# Side-chain swaps in a minibinder against a STAS/SEC14 domain protein

The target is a STAS/SEC14 domain-containing protein from Hymenobacter.

Target sequence: MAELASRLYFENAAGRVGEDALGFVRLTYAAGRREMAVWQGLLQHTKHLLARQRSGLLLVDQRHMSAFSLSEQAWLIEQWLPQAIVEGGYRYGAVVQAQDAFARLAMDTVRLHAQALELTYRYFPEEASAIAWLEQQLTW

Starting binder: NIMKEKKLKYLRERRDFIAGYLAEYEEKRKGSTNVSESAQLQAASYEEFKAELRKVKRQIKELEAQ

Backbone model:
């Protein structure tokens, strides 16, 4: 039985990203304040790993994340998401919901914009259900 | 016109999202004296979204007046 949850690809102060043994990309946000350039670097590596893996599947663990600022939301919506779709093949995002209410508000805003994109976001209260959903996209 | 209606729909949804979370935060903070780093980050987010709510409400009024 494979027990490896993920293989680390990149890590910095904003979080970590790796490949899950089940064939999806896993992005985990660190708690606390983020520096914009550090956060953007984490997401650039996430995009590159999505492009290499080609599954289009991302688990976004936001459980301990502080809220995206308005400038972070704008960059994510206007720059990163379109690039992740086109360059990275991003199609299905399973979000493990943040504990912080404002982090959830920020993500609700991103989700509204994602409705106009070829991208499906789903929220989950727990990691296990998020993984189960992503597994369904792999085997479908 | 169709473009105006789409913009109003977006702005009204955003207004409602922000207003709801601000109200929830305000209720939770009644009587609270928590000064942790997490609470300070949340307070900063609260102020930022309060200002954003005012901006969104203004944008809605301007567009409705057209």
């Amino acid at each position: 039985m494979a027990e490896l949850a993920s293989r680390l690809y990149f890590e910095n102060a904003a979080g970590r990203v790796g490949e899950d043994a089940l064939g999806f990309v896993r992005l985990t946000y660190a708690a606390g304040r983020r520096e914009m350039a550090v956060w953007q670097g984490l997401l650039q590596h996430t995009k590159h790993l999505l492009a290499r893996q080609r599954s289009g599947l991302l688990l976004v663990d936001q459980r301990h994340m502080s809220a995206f600022s308005l400038s972070e939301q704008a960059w994510l919506i206007e720059q990163w998401l379109p690039q992740a779709i086109v360059e990275g093949g991003y199609r299905y995002g399973a979000v493990v919901q943040a504990q912080d209410a404002f982090a959830r508000l920020a993500m609700d805003t991103v989700r509204l914009h994602a409705q106009a994109l070829e991208l499906t976001y789903r929220y989950f209260p727990e990691e296990a259900s998020a993984i189960a959903w992503l597994e369904q996209q792999l085997t479908w | 016109n169709i473009m105006k209606e789409k913009k109003l729909k977006y702005l009204r949804e955003r207004r409602d999202f922000i207003a709801g979370y601000l109200a929830e935060y305000e209720e939770k903070r009644k009587g609270s004296t928590n000064v942790s780093e997490s609470a300070q980050l949340q307070a900063a987010s609260y102020e930022e979204f309060k200002a954003e709510l005012r901006k969104v409400k203004r944008q809605i009024k301007e567009l409705e007046a057209q």

All structures and binding changes described here are computed predictions, not measurements.

## 1. Y10F

For Y10F, predicted binding shows no real shift from the starting design, our first incumbent. On the binder's first helix, Y10 rests against target H113 and hydrogen-bonds to it. Phenylalanine lacks the hydroxyl for that bond but touches target L112 and H113, suggesting that the ring is enough. Binder E48 also loses its hydrogen bond to the target backbone. The incumbent stays.

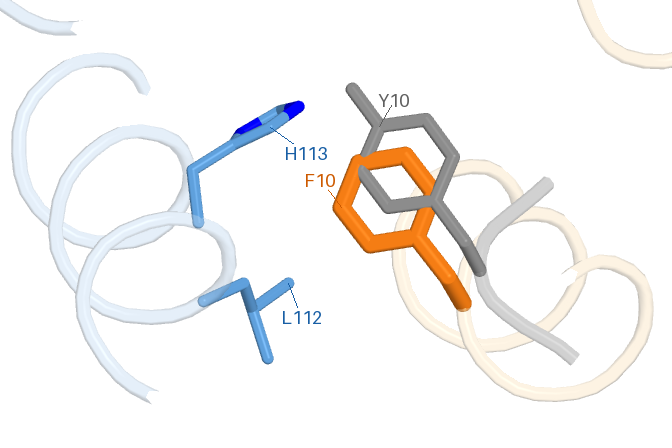
Y10F beside target L112 and H113, with the old side chain gray, the new one orange and target residues blue. Each close-up shows one of several predicted models, with close polar atoms joined by dashes; the text counts only contacts that most of the models share.

## 2. Q42D

Evaluating Q42D shows that it hurts predicted binding. Q42, on the binder's second helix, lies against target D100. Aspartate would bring one negative charge toward another, so repulsion is plausible, although the variant has no reliable bound structure in which to check.

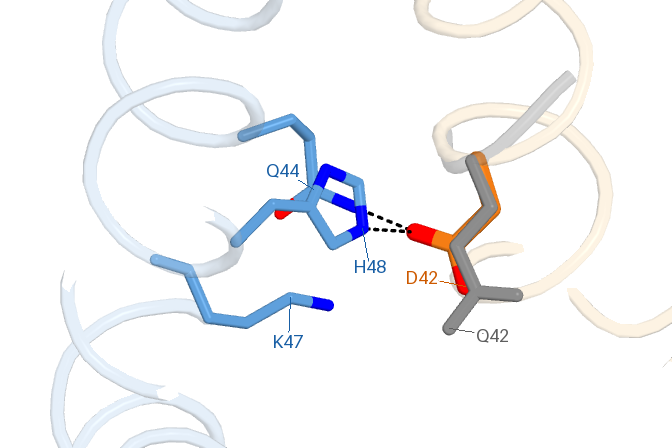
Q42D, with the old binder laid onto the new pose and target Q44, K47 and H48 drawn.

## 3. F49I

The binder bearing F49I is predicted to underperform the incumbent. From the second helix, F49 reaches a hydrophobic patch formed by target L70, F102, L105 and A106. The variant's placement is uncertain, but the smaller, branched isoleucine probably cannot cover the same surface.

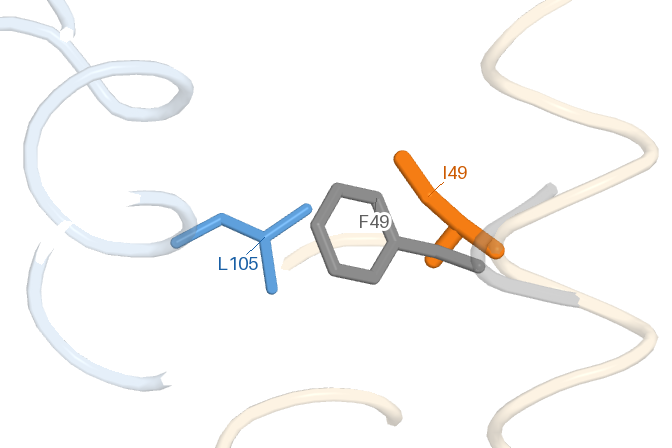
F49I, with the old binder laid onto the new pose and target L105 drawn.

## 4. Y21L

Y21L versus the incumbent comes out worse in the prediction. Y21, on the binder's first helix, nestles against target A101, R104 and L105 and hydrogen-bonds to D108. Leucine offers neither ring nor hydroxyl, which may explain why no dependable binding arrangement emerges.

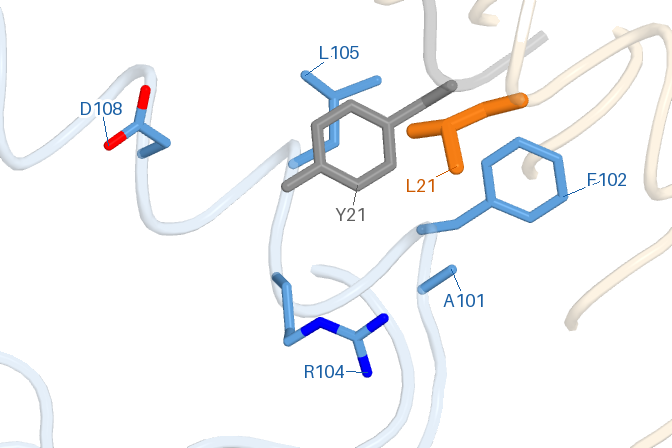
Y21L among target A101, F102, R104, L105 and D108.

## 5. Y46R

When it comes to Y46R, modelled binding gets worse. Y46, on the binder's second helix, leans on target F102. A flexible, charged arginine is presumably a poorer partner for that nonpolar ring, though the new contacts cannot be trusted.

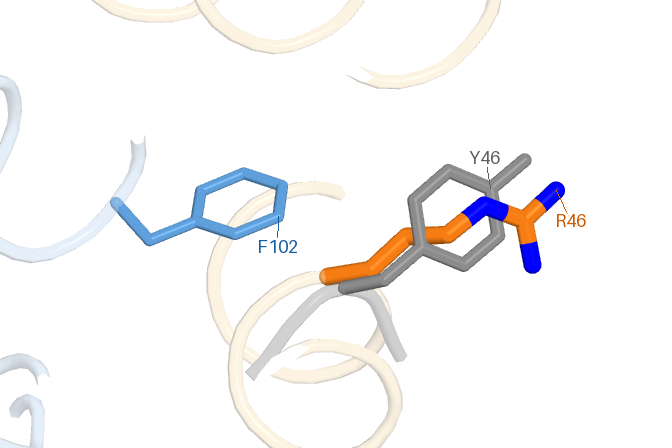
Y46R beside target F102.

## 6. E48W

With E48W, the direction of predicted binding is downward. E48, on the binder's second helix, meets target S69 and L70 and hydrogen-bonds to the L70 backbone. Tryptophan may be too bulky here, but the complex is too uncertain to show a clash.

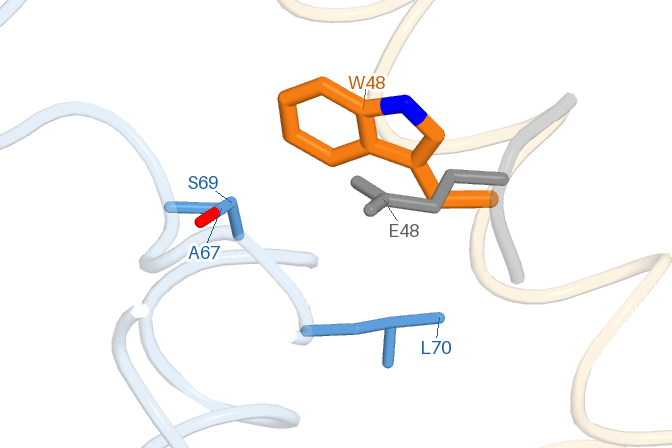
E48W with target A67, S69 and L70.

## 7. F17L

On evaluation, F17L helps predicted binding. F17, on the binder's first helix, contacts target D108 and L112. Leucine keeps D108 and trades L112 for L105, part of the hydrophobic patch already touched by binder Y21 and F49. The smaller aliphatic side chain may fit more comfortably against this target helix. F17L is carried forward in the new incumbent.

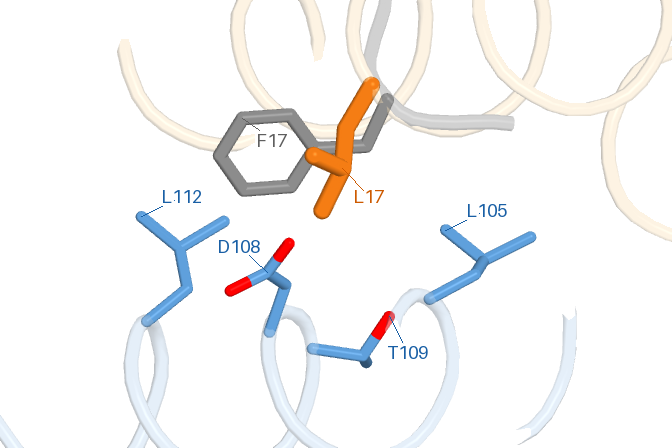
F17L alongside target L105, D108, T109 and L112.

## 8. Y21W

The binder bearing Y21W falls far short of the incumbent in computed binding. Tyrosine's fit against target A101, R104 and L105, with its bond to D108, gives way to an ill-defined complex. Since leucine also fares poorly, this site seems to need tyrosine's shape, its hydroxyl or both.

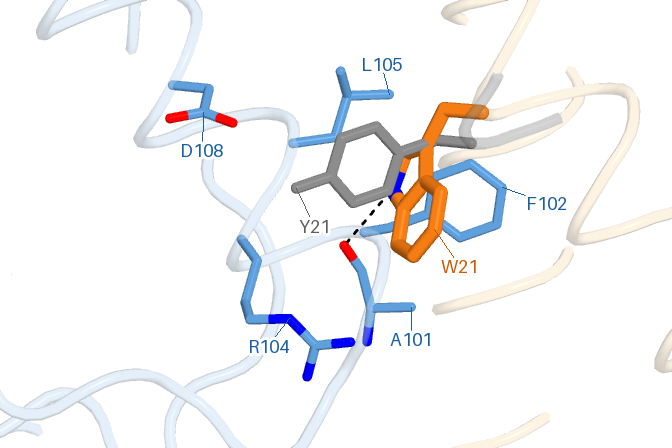
Y21W among target A101, F102, R104, L105 and D108.

## 9. Y25V

Set against the incumbent, Y25V is predicted to be worse. Y25 extends from the binder's first helix to target F102. The variant cannot be placed reliably, but valine may be too short to reach, and its branching near the backbone is generally unfavorable in helices.

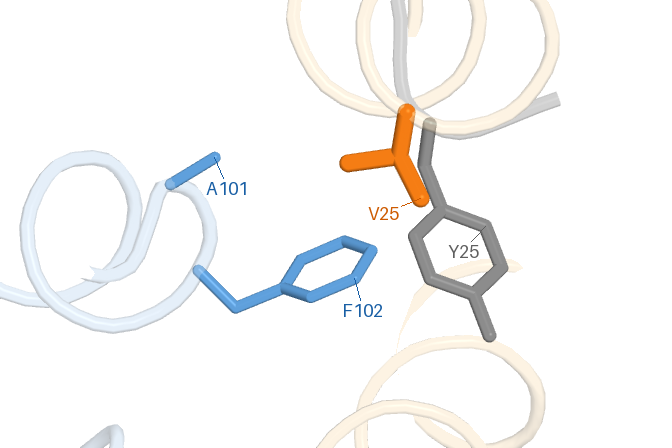
Y25V near target A101 and F102.

## 10. Q42Y

As for Q42Y, expected binding gets much worse. In the incumbent, binder Q42 both touches and hydrogen-bonds to target D100, whereas tyrosine yields no trustworthy arrangement. Together with Q42D, this suggests a preference for a neutral hydrogen-bond donor of modest size.

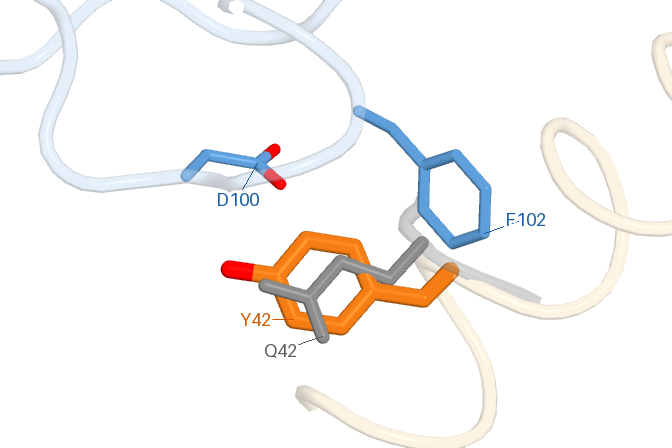
Q42Y with target D100 and F102.

## 11. E48Y

For E48Y, predicted binding moves downward. Binder E48's contacts with target S69 and L70 again give way to an uncertain complex. Tyrosine and tryptophan both add a large ring and remove the bond to the target backbone, so these swaps alone cannot separate the two effects.

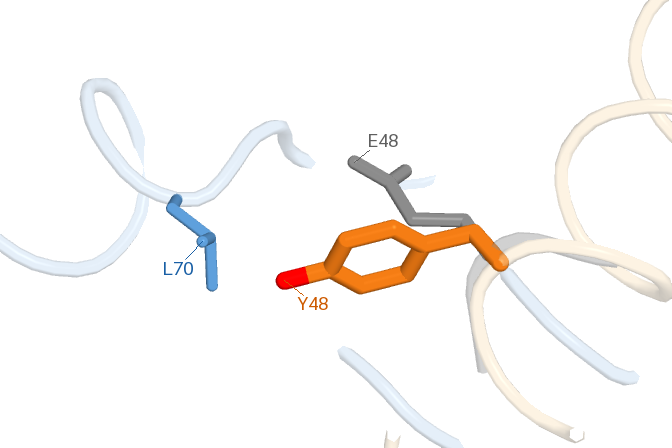
E48Y, with the old binder laid onto the new pose and target L70 drawn.

## 12. E48V

Evaluated in turn, E48V neither helps nor hurts predicted binding. Valine still touches target L70 but gives up S69 and the backbone bond. Elsewhere, binder E24 gains a salt bridge to target R104, and binder F49 loses target A106. The backbone bond appears dispensable, making bulk the likelier problem with the aromatic swaps. The incumbent keeps E48.

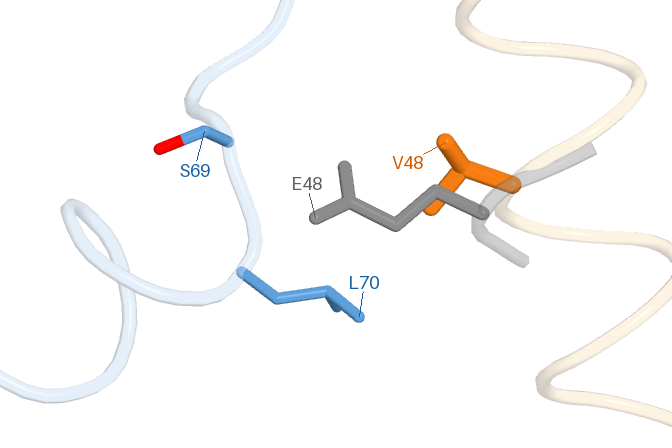
E48V beside target S69 and L70.

## 13. E52L

The binder bearing E52L underperforms the incumbent in modelled binding. Both glutamate and leucine reach from the second helix to target L70, and the variant adds a salt bridge between binder E37 and target R33. These contacts do not explain the decline.

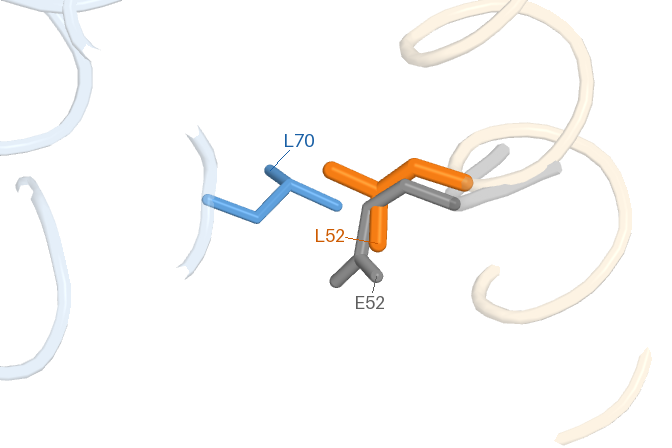
E52L beside target L70.

## 14. A44E

A44E versus the incumbent comes out better in the prediction. A44, on the binder's second helix, has no consistent contact with the target. The longer, negatively charged glutamate forms a salt bridge with R33 in a target loop, probably adding an anchor beside the contact made by binder L41. A44E joins F17L in the incumbent.

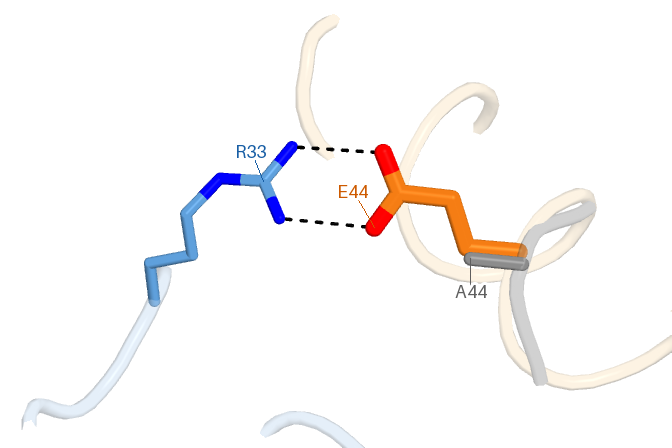
A44E with target R33.

## 15. Y10F

When it comes to Y10F on this newer incumbent, predicted binding stays about where it was. Either ring lies against target L112 and H113, and only the hydrogen bond to H113 disappears. The hydroxyl again seems optional, and the incumbent retains Y10.

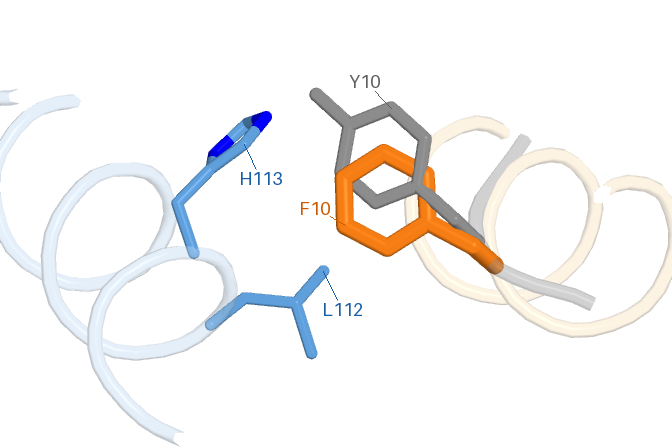
Y10F beside target L112 and H113.

## 16. E44W

With E44W, computed binding heads downward. The salt bridge to target R33 vanishes, and tryptophan finds no lasting contact in its place. Binder F49 also loses target L70, while binder E24 pairs with target R104. The result suggests that glutamate contributes through its charge, which size cannot replace.

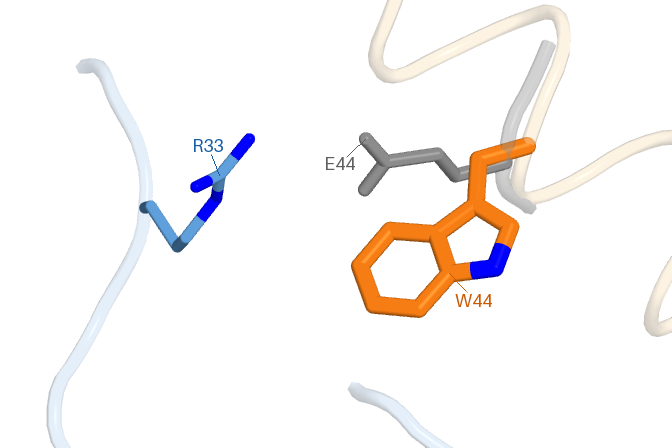
E44W with target R33.

## 17. Y25Q

The binder bearing Y25Q is predicted to perform like the incumbent. Glutamine preserves tyrosine's contact with target F102 and adds A101. Read alongside Y25V, this suggests that reach or helix compatibility matters more here than an aromatic ring. The swap is not carried forward.

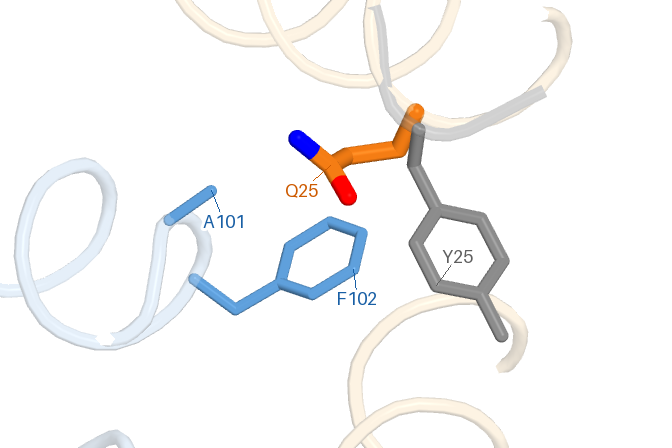
Y25Q near target A101 and F102.

## 18. R14K

Evaluating R14K shows that it greatly helps predicted binding. R14, on the binder's first helix, only grazes target L70, Q73, T109, L112 and H113 in the incumbent, and lysine merely brushes L112. The new contacts arise elsewhere: binder L17 reaches target T109, and binder Q42 reaches target F102. Lysine keeps the positive charge without arginine's broad tip, which may let the surfaces settle together, though its own contacts do not explain so large a gain. R14K is kept.

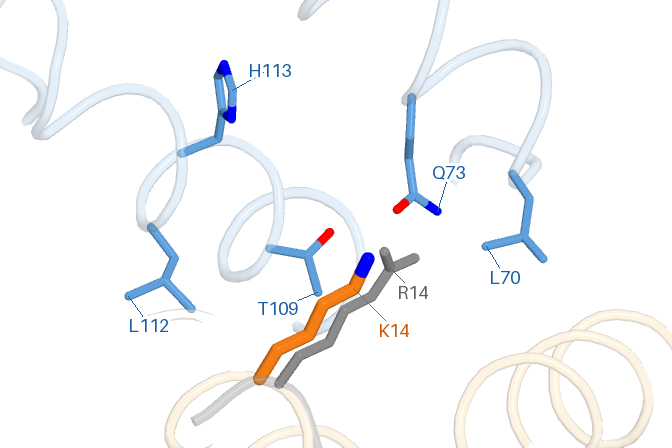
R14K with target L70, Q73, T109, L112 and H113.

## What this target wants from a binder

The best design carries R14K/F17L/A44E and is predicted to bind far better than the start, with a confidently modelled interface.

Final binder: NIMKEKKLKYLREKRDLIAGYLAEYEEKRKGSTNVSESAQLQAESYEEFKAELRKVKRQIKELEAQ

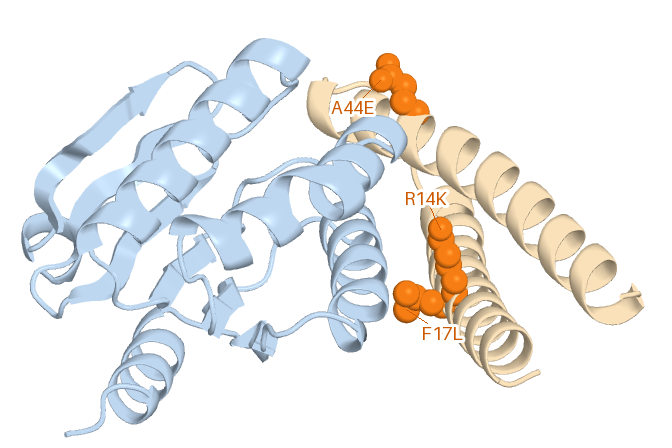
The whole final complex, with the target pale blue, the binder pale orange and the R14K/F17L/A44E side chains as orange spheres.

The predictions favor an aromatic core over the target helix spanning A101 to D108: tyrosine at binder positions 21 and 46, and phenylalanine at 49. Nearby on the binder, they prefer the slimmer leucine at 17 and lysine at 14. They also favor two polar anchors, binder Q42 facing target D100 and binder E44 facing target R33.

Other binder positions appear more tolerant. Position 10 accepts tyrosine or phenylalanine, 25 tyrosine or glutamine, and 48 glutamate or valine.

The predictions argue against large aromatics at binder positions 42, 44 and 48, aspartate at 42, valine at 25 and leucine at 52. Within the core, they disfavor every replacement tried: leucine or tryptophan at 21, arginine at 46 and isoleucine at 49.